Side-chain replacements in a minibinder against pseudouridine synthase

The target was a pseudouridine synthase from Gammaproteobacteria.

Target sequence: MSEKLQKVLANQGLGSRREMERWIEQGRVSVNGSVATLGDRVEPEAQIRVDGHLLSRQTEKPVCRVLMYNKPEGELCSRHDPEGRPTVFERLPAIRLGRWIAVGRLDINTSGLLLFTNDGELANRLMHPKNEVEREYAVRVFGEVSKPTLANLQKGVELDDGVARFTSIRQRPNDDESMNQWFNVTLQEGKNREVRRLWESQNVQVSRLIRVRYGPVELQKRLPVGAWVELELSDVNALRRLVQLDDETQSLVDVRQTKLDHARLSRMRRSVKKHRARKEAQAKKR

Starting binder sequence: MTPLEKLFMEQFEKFMRFFRLYSNAKATGGMKEYIRMTKEVLYMLLKSLDKIMGFMYKEYLKRQ

Backbone model:
């Protein structure tokens, strides 16, 4: 019962399947003492080494875990940082099995919600452009924002990497500051600096940018900047259902001591339902 | 403070924070990518501060 090497590596929490394919191509992986090649399959008993280190293989799939991190400005989203400071990985808790995979990226000058998971398949699906997972940002802008400006941002703007638009824009209540306003905006993709480039195309500056939601998961208001929390099973399964993965049944988070937040759970269920309905409608149009 | 003056101070404080990050990275031989990215943020913040000051001056003129 052999499996593809890159799948085995990804299931151990080392990274995405594409990332593992690159490691294999780079010659960093060996199987039973021989350097592996892309396309190799391995038996359950095979000894696998990565960068010379023996991989401690588990035949059982590890529990899917997800962290919410409130990323501060000034931290780099880099997985490899032997010298790099400060990075988002520096403050995360130790993990015995696998490693934390960042779900998407936030620019060095962007703060807010960054998810981490030990589940490479979940991470890959949440980031993959085809799944069009919704991201929401709170953005404070400087400049005149007129109804034509908002219309352009919702209709679409030609940027150097294609047409981009916000799927929704909601102005925060603030009648006292016409040149310095807060908006909540949503996107279904994660192109480079996309939120900033969209506002800049309208001659409006972004003075603060905070990611506040990723799919059904909202940044918790009580989570301080630079702190993390491990998501409860209900949150993990909202993310899994969003991208058509089976529910996880176990969690390291003890929910017996945590009151259920029914309003939050209801919002998550509606978010997942809305996303799945949108994807179903797209499939019927094909 | 006026809303524009408050915005100026917020962006200026951010400039000082990123300048410290940039300087520390240079002094300790940090990642070249990190040094480049912090320098780019500093440049953007200078442009932002200049634009805000321009609007503050326009507001001053309107109140004369």
């Amino acid at each position: 019962m052999s499996e593809k090497l890159q799948k085995v590596l990804a299931n151990q929490g080392l990274g995405s399947r594409r990332e593992m394919e690159r490691w294999i191509e780079q010659g960093r992986v060996s199987v039973n003492g021989s350097v592996a090649t892309l396309g190799d399959r391995v038996e359950p008993e095979a000894q696998i080494r990565v960068d010379g280190h023996l991989l401690s293989r588990q035949t059982e799939k590890p529990v899917c875990r997800v962290l919410m991190y409130n990323k501060p400005e000034g931290e780099l989203c880099s997985r490899h940082d032997p010298e790099g400071r400060p990075t988002v990985f520096e403050r995360l808790p130790a993990i015995r099995l696998g490693r934390w995979i960042a779900v998407g990226r936030l620019d060095i000058n962007t703060s807010g919600l960054l998810l981490f998971t030990n589940d490479g398949e979940l991470a890959n699906r949440l980031m993959h452009p085809k799944n069009e997972v919704e991201r929401e940002y709170a953005v404070r802008v400087f400049g005149e924002v007129s109804k034509p400006t908002l219309a352009n941002l919702q209709k679409g703007v030609e940027l150097d990497d294609g047409v981009a638009r916000f799927t929704s824009i909601r102005q925060r209540p603030n009648d006292d500051e016409s040149m310095n306003q807060w908006f909540n905006v949503t996107l279904q993709e994660g192109k480079n600096r996309e939120v900033r480039r969209l506002w800049e195309s309208q001659n409006v500056q972004v003075s603060r940018l905070i990611r506040v939601r990723y799919g059904p998961v909202e940044l918790q208001k009580r989570l301080p900047v630079g702190a993390w929390v491990e998501l409860e099973l209900s949150d993990v399964n909202a993310l899994r259902r969003l991208v058509q993965l089976d529910d996880e049944t176990q969690s390291l988070v003890d929910v017996r001591q945590t009151k259920l937040d029914h309003a939050r759970l209801s919002r998550m269920r509606r978010s997942v339902k809305k996303h799945r309905a949108r994807k179903e409608a797209q499939a019927k149009k094909r | 403070m006026t809303p524009l003056e408050k915005l100026f101070m917020e962006q200026f404080e951010k400039f000082m924070r990123f300048f410290r990050l940039y300087s520390n990275a240079k002094a300790t031989g940090g990642m070249k990518e990190y040094i480049r990215m912090t320098k780019e943020v500093l440049y953007m913040l200078l442009k932002s501060l200049d634009k805000i000051m321009g609007f503050m001056y326009k507001e001053y003129l309107k109140r004369q």

All structures and effects on binding were computed with a model rather than measured.

1. The first step made two replacements in the binder, Phe18Val + Ser48Leu. Phe18, in helix 1, lay against the target's Glu73, Gly74, Ile108 and Asn109, while Ser48, in helix 2, grazed its Gln205. Predicted affinity was far lower, and the starting design remained the parent sequence. The variant could not be placed reliably. Valine may have been too small to cover the ring's patch, but the two effects could not be separated.

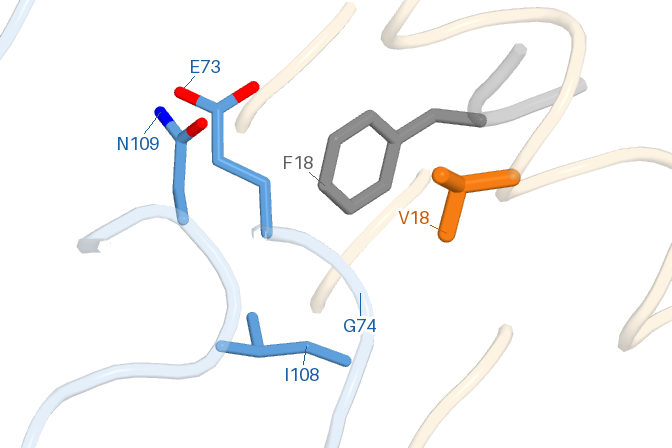
Phe18Val laid onto the parent's pose, with the old side chain gray, the new one orange, and target residues Glu73, Gly74, Ile108 and Asn109 blue. Only one of the repeated predictions is pictured each time, with dashes for its possible hydrogen bonds; only those that persist from model to model count as bonds in the text.

2. Lys14Ser + Tyr34Lys changed a lysine that formed a salt bridge with the target's Glu73, and a helix 2 tyrosine that hydrogen-bonded to the target's Gly74 backbone and touched its Ile108. The pair came out far behind in the prediction and was dropped. No dependable binding position emerged, plausibly because a charge pair and an aromatic contact were removed together.

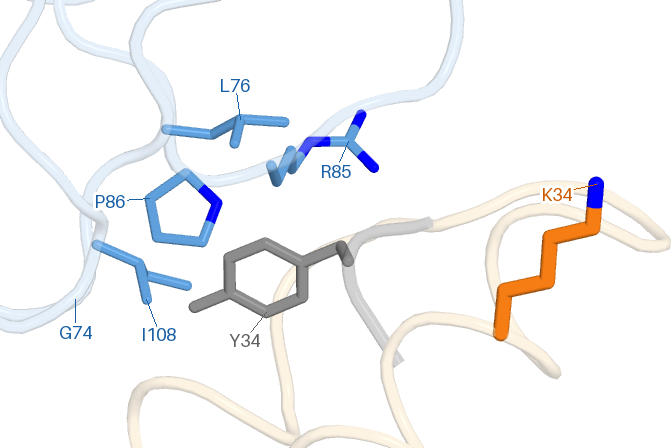
Tyr34Lys laid onto the parent's pose, with target residues Gly74, Leu76, Arg85, Pro86 and Ile108.

3. Leu7Gln altered a helix 1 residue that rested on the target's Phe142 and Asn180. It was predicted to impair binding severely and was not kept. The model found no convincing complex, which suggested that a nonpolar side chain beside the target's Phe142 was an important anchor.

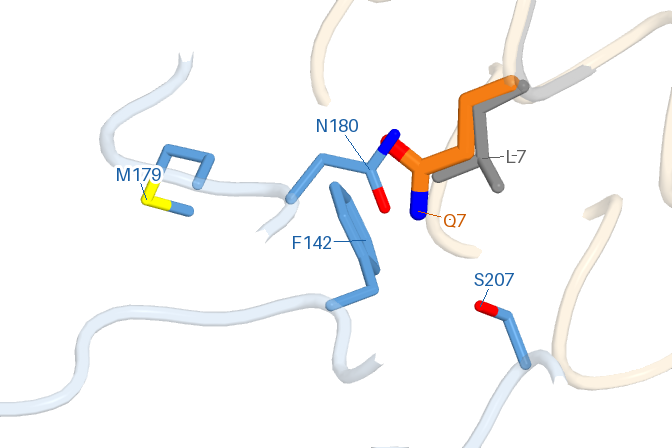
Leu7Gln laid onto the parent's pose, near target residues Phe142, Met179, Asn180 and Ser207.

4. Glu10Gln + Tyr34Trp involved the helix 1 glutamate paired with the target's Arg140 and the tyrosine bonded to its Gly74 backbone. The combination was predicted to be strongly deleterious, so the parent sequence stood. The variant's placement was uncertain. Both replacements were conservative, yet glutamine lacked the charge and tryptophan the hydroxyl, and either loss could have mattered.

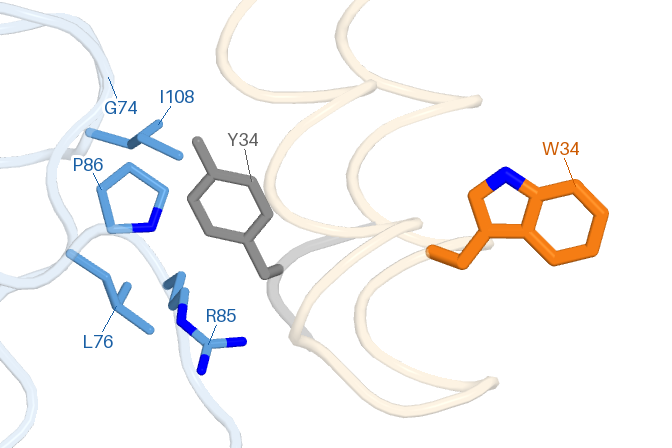
Tyr34Trp laid onto the parent's pose, among target residues Gly74, Leu76, Arg85, Pro86 and Ile108.

5. Val41Thr introduced a hydroxyl where helix 2 met the target's Asn109. The replacement was predicted to be neutral and was not carried forward. Threonine kept that contact, and the binder's Lys51 gained a hydrogen bond to the target's Asn203 backbone. The similar shapes of valine and threonine probably explained the tolerance.

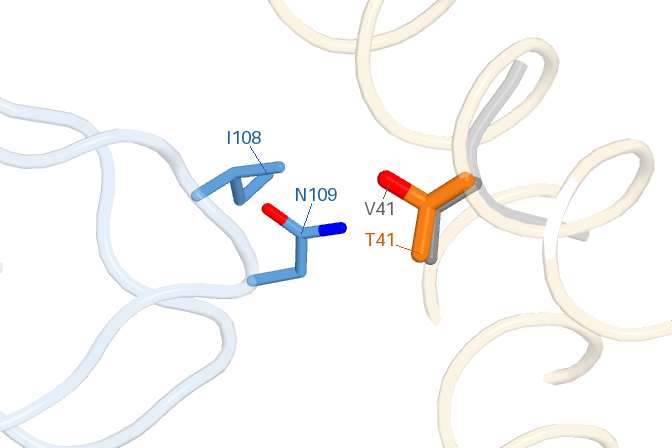
Val41Thr beside target residues Ile108 and Asn109.

6. Gln11Ser + Ser48Lys shortened a helix 1 residue lying against the target's Ser207 and lengthened the serine near its Gln205. Predicted affinity was lower, and neither was kept. Ser11 had no lasting contact, whereas Lys48 reached the target's Phe142 and hydrogen-bonded to its Ser207. Losing the glutamine or partly burying a charge may have outweighed those gains.

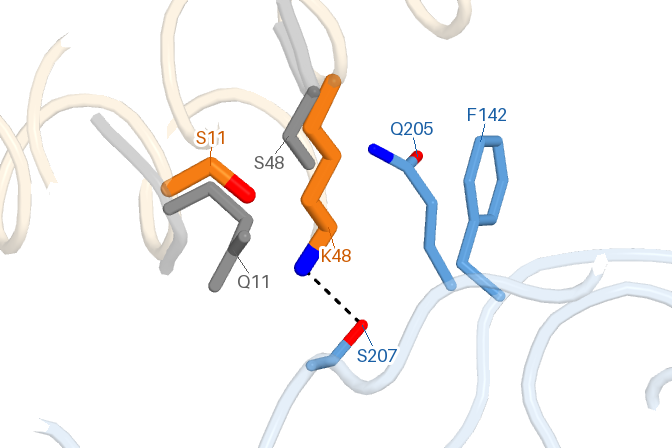
Gln11Ser + Ser48Lys with target residues Phe142, Gln205 and Ser207.

7. Asn24His + Phe55Gln changed a helix 1 residue with no stable target contact and a helix 2 ring that leaned on the target's Phe142 and Met179. The pair was predicted to improve binding and became the parent sequence. His24 also made no stable contact, and Gln55 kept the ring's two partners. The contacts did not explain the gain, and neither replacement could be credited alone.

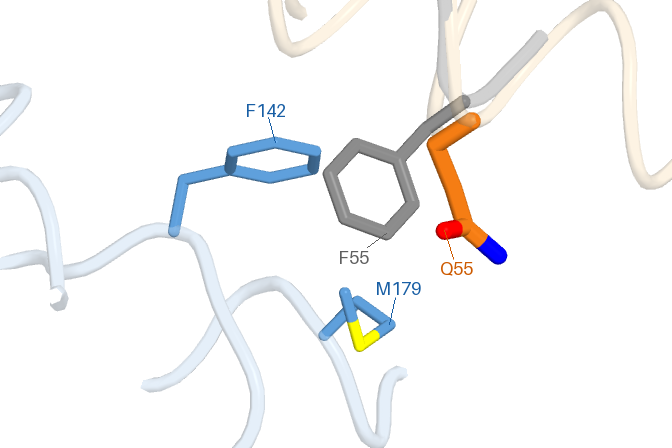
Phe55Gln next to target residues Phe142 and Met179.

8. In Gln11Lys + Met37Glu, the glutamine had touched the target's Ser207, and the methionine, in helix 2, its Leu76 and Ile108. This variant came out behind in the prediction and was set aside. Lys11 only brushed the target's Val206 and Ser207, while Glu37 retained its Ile108. The binder's Glu33 gained contacts with the target's Leu76 and Arg105, but the binder's Lys14 and Gln55 lost some of theirs. Lysine may have suited the uncharged site poorly, though this step alone could not show that.

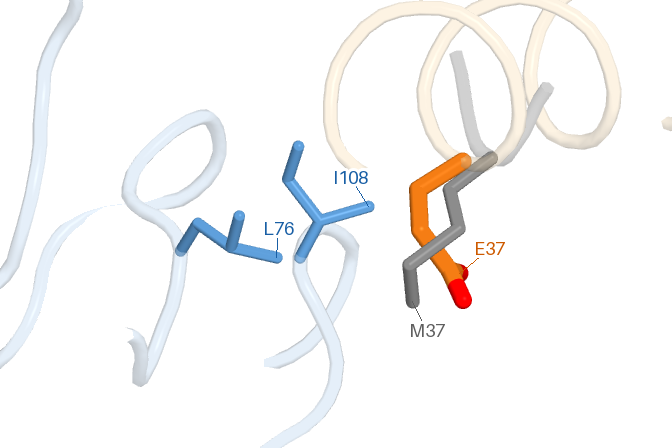
Met37Glu with target residues Leu76 and Ile108.

9. Lys14Trp + Met31Trp introduced two large rings. In the parent, Lys14 paired with the target's Glu73 and hydrogen-bonded to its Ser207 backbone, while Met31, in the binder's loop, had no regular partner. Predicted affinity was much lower, and the pair was discarded. No trustworthy arrangement was found. The lost salt bridge was a plausible cause, as was crowding by either ring.

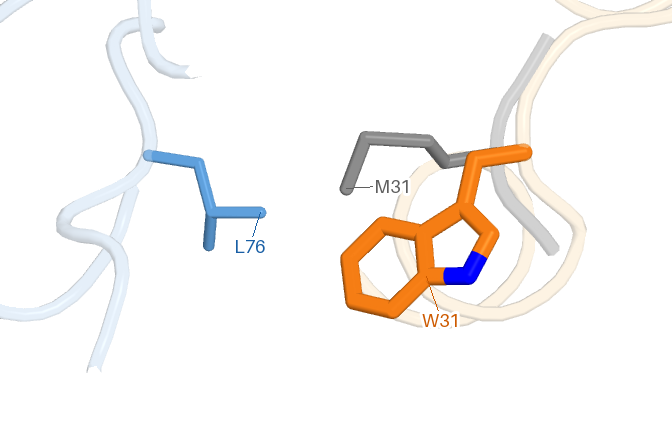
Met31Trp laid onto the parent's pose, with target residue Leu76.

10. Tyr34Met exchanged the tyrosine that bonded to the target's Gly74 backbone and now lay against both its Leu76 and Ile108. The replacement was predicted to be highly deleterious, and tyrosine stayed. As with the variants carrying lysine or tryptophan here, the model could not settle on a complex. This time the position was isolated, suggesting that it needed a ring and a hydroxyl together.

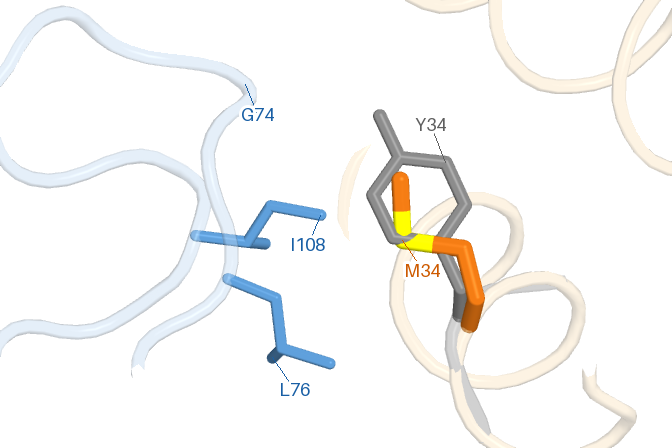
Tyr34Met laid onto the parent's pose, beside target residues Gly74, Leu76 and Ile108.

11. Lys14Arg + Lys51Leu changed the lysine linking the target's Glu73 and Ser207, and a helix 2 lysine that hydrogen-bonded to its Asn203 and touched its Gln205. The prediction came out about level, leaving the parent sequence unchanged. Arg14 preserved the salt bridge and backbone bond but approached the target's positive Arg140 and Arg208. Leu51 met the target's Phe142 instead. Retaining a positive charge at position 14 probably helped, although opposing effects might have cancelled.

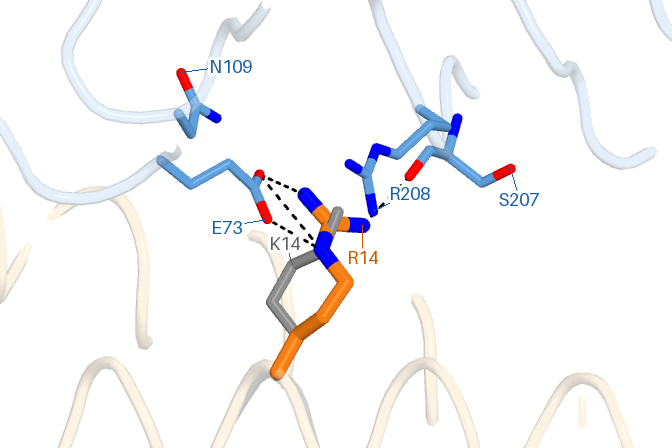
Lys14Arg among target residues Glu73, Asn109, Ser207 and Arg208.

12. Ser48Leu was made alone, at a serine that hydrogen-bonded to the target's Gln205 in this parent. It was predicted to impair binding greatly and was not adopted. The binder shifted position, Leu48 found no consistent partner, and the binder's Lys14 lost its bond to the target's Ser207 backbone. In this sequence, the added bulk or missing hydroxyl apparently unsettled the original arrangement.

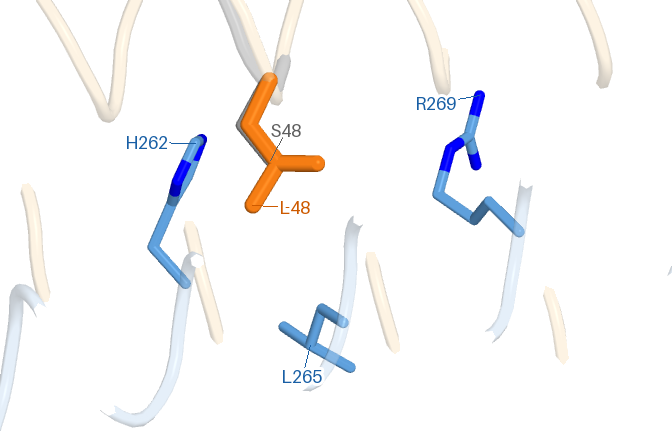
Ser48Leu with the old binder laid onto the new pose, showing target residues His262, Leu265 and Arg269.

13. Leu7Asp put a charge in place of the leucine that sat against the target's Phe142 and Asn180. The variant came out far behind in the prediction, and leucine was retained. Asp7 formed a salt bridge with the target's Arg140 and hydrogen bonds with its Ser178 and Asn180, but no longer covered its Phe142. Together with Leu7Gln, this implied that polar interactions could not substitute for hydrophobic contact here.

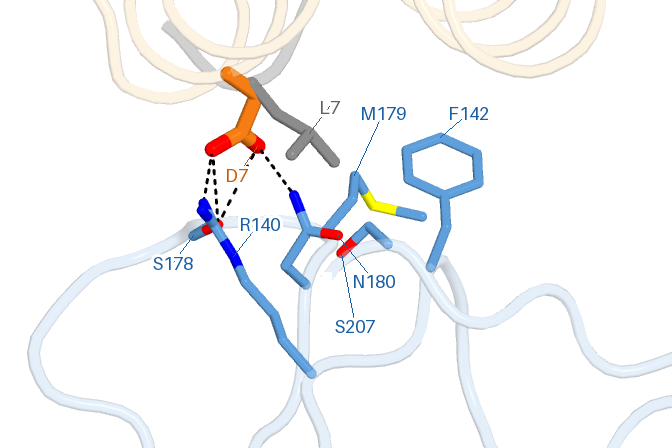
Leu7Asp with target residues Arg140, Phe142, Ser178, Met179, Asn180 and Ser207.

14. Met37Glu alone replaced the methionine touching the target's Leu76 and Ile108. It was predicted to be beneficial and entered the parent sequence. Glu37 still met the target's Ile108, while the binder's Glu33 settled against the target's Leu76 and formed a salt bridge with its Arg105. These gains may have outweighed the lost bond between the binder's Lys14 and the target's Ser207 backbone. Because step 8 had used the same parent, the comparison pointed to Gln11Lys as the liability there.

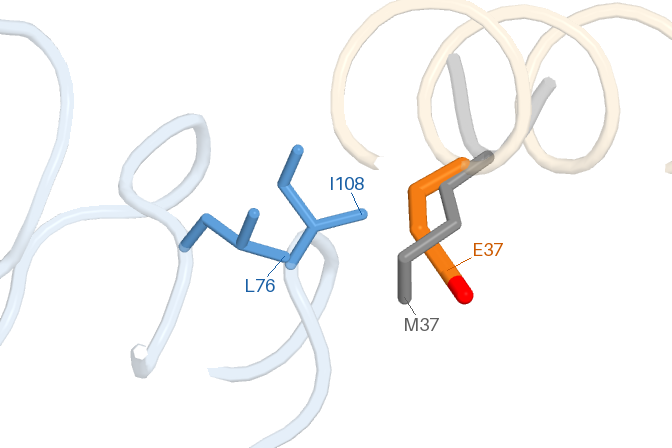
Met37Glu beside target residues Leu76 and Ile108.

15. Thr38Met enlarged a helix 2 residue that only skimmed the target's Ile108. Predicted affinity was lower, so threonine stayed. Met38 reached the target's Gly74 and Ile108, but the binder's Phe18 lost its own contact with that isoleucine. The methionine seemed to compete for a surface that was already well occupied.

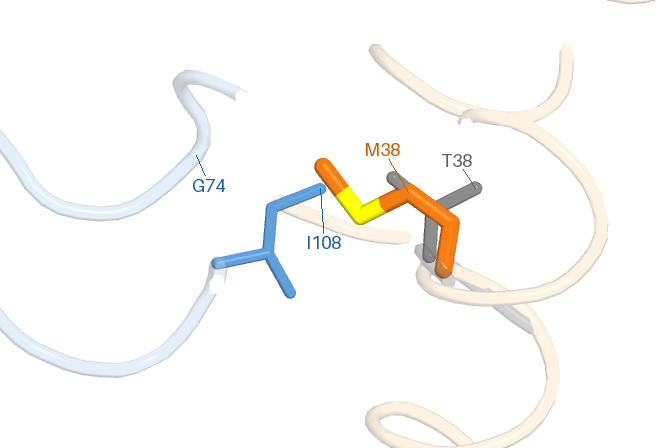
Thr38Met with the old binder laid onto the new pose, showing target residues Gly74 and Ile108.

16. Gln11Asn + Gln55Ile changed one glutamine in light contact with the target's Ser207 and another resting on its Phe142 and Met179. The pair was predicted to be strongly deleterious and was dropped. Asn11 made no persistent contact, Ile55 kept only the target's Phe142, and the binder's Phe18 lost the target's Asn109. Shorter reach at either position could have been responsible.

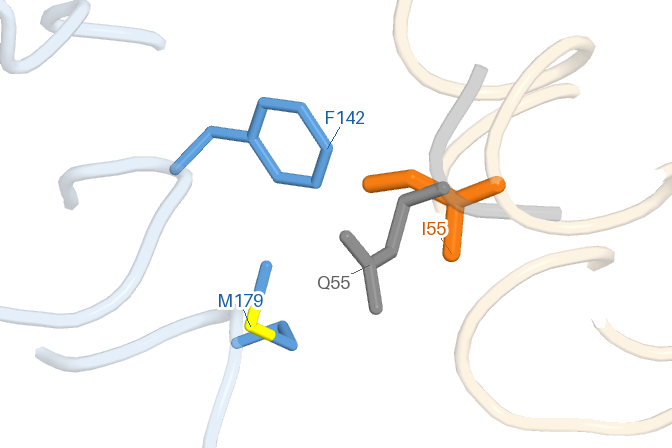
Gln55Ile near target residues Phe142 and Met179.

17. Lys47Glu + Ser48Leu altered neighbors in helix 2, a lysine without a stable target contact and a serine that just reached the target's Gln205. The pair came out ahead in the prediction and was kept. Glu47 had no regular partner either, but Leu48 nestled against the target's Phe142, Gln205 and Ser207. The binder's Gln11 gained a hydrogen bond to the target's Ser207 backbone, and the binder's Pro3 met the target's Glu177. Given step 12, leucine's value apparently depended on context: Glu47, the inherited Glu37, or both may have favored an arrangement in which it fitted.

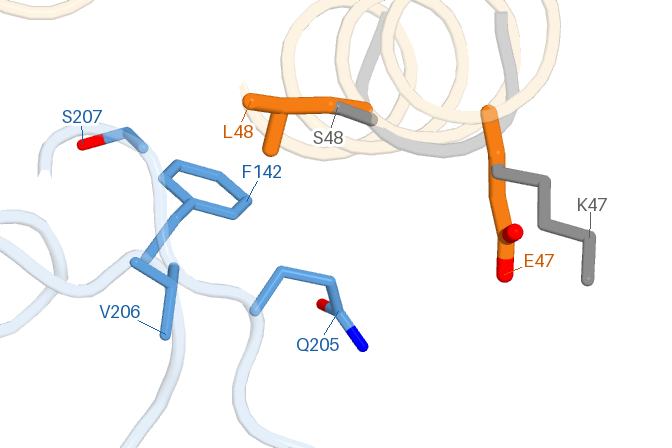
Lys47Glu + Ser48Leu with target residues Phe142, Gln205, Val206 and Ser207.

The best design overall carried Asn24His + Met37Glu + Lys47Glu + Ser48Leu + Phe55Gln. Its predicted affinity was far higher than that of the starting binder, and its interface was modelled with confidence.

Final binder sequence: MTPLEKLFMEQFEKFMRFFRLYSHAKATGGMKEYIRETKEVLYMLLELLDKIMGQMYKEYLKRQ

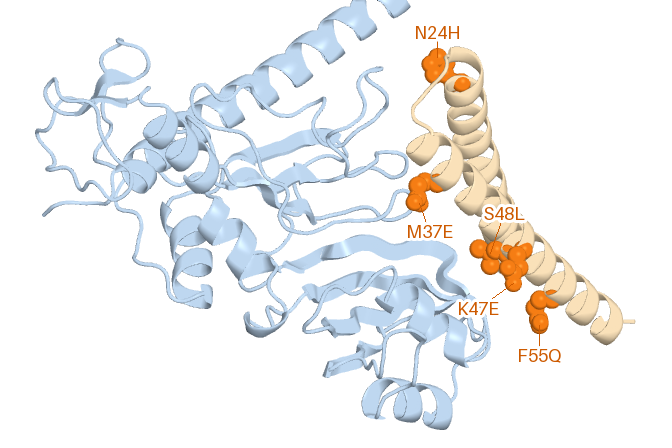
The whole final complex, with the target pale blue, the binder pale orange, and side chains that differ from the start as orange spheres.

The predictions favored a binder that covered two patches of the target. Around the target's Phe142, they favored a nonpolar leucine at binder position 7, accompanied in the final model by the binder's Leu4, Leu48, Lys51, Ile52 and Gln55. Leu48 was favored only alongside Glu37 and Glu47. Around the target's Gly74, Leu76 and Ile108, they favored tyrosine at position 34, with its ring contact and its hydrogen bond to the target's backbone. The binder's Phe18 shared this patch, although it was never replaced alone. Glutamate was preferred to methionine at position 37, and position 41 accepted valine or threonine.

Among the polar contacts, the favored designs kept a positive side chain at position 14 for the target's Glu73, a glutamate at position 10 for its Arg140, and a glutamine at position 11 for its Ser207, though this evidence came from paired replacements. The predictions argued against polar residues at position 7, against losing the tyrosine at position 34, and against a long side chain at position 38. New contacts were no guarantee of higher predicted affinity when they came at the expense of existing ones.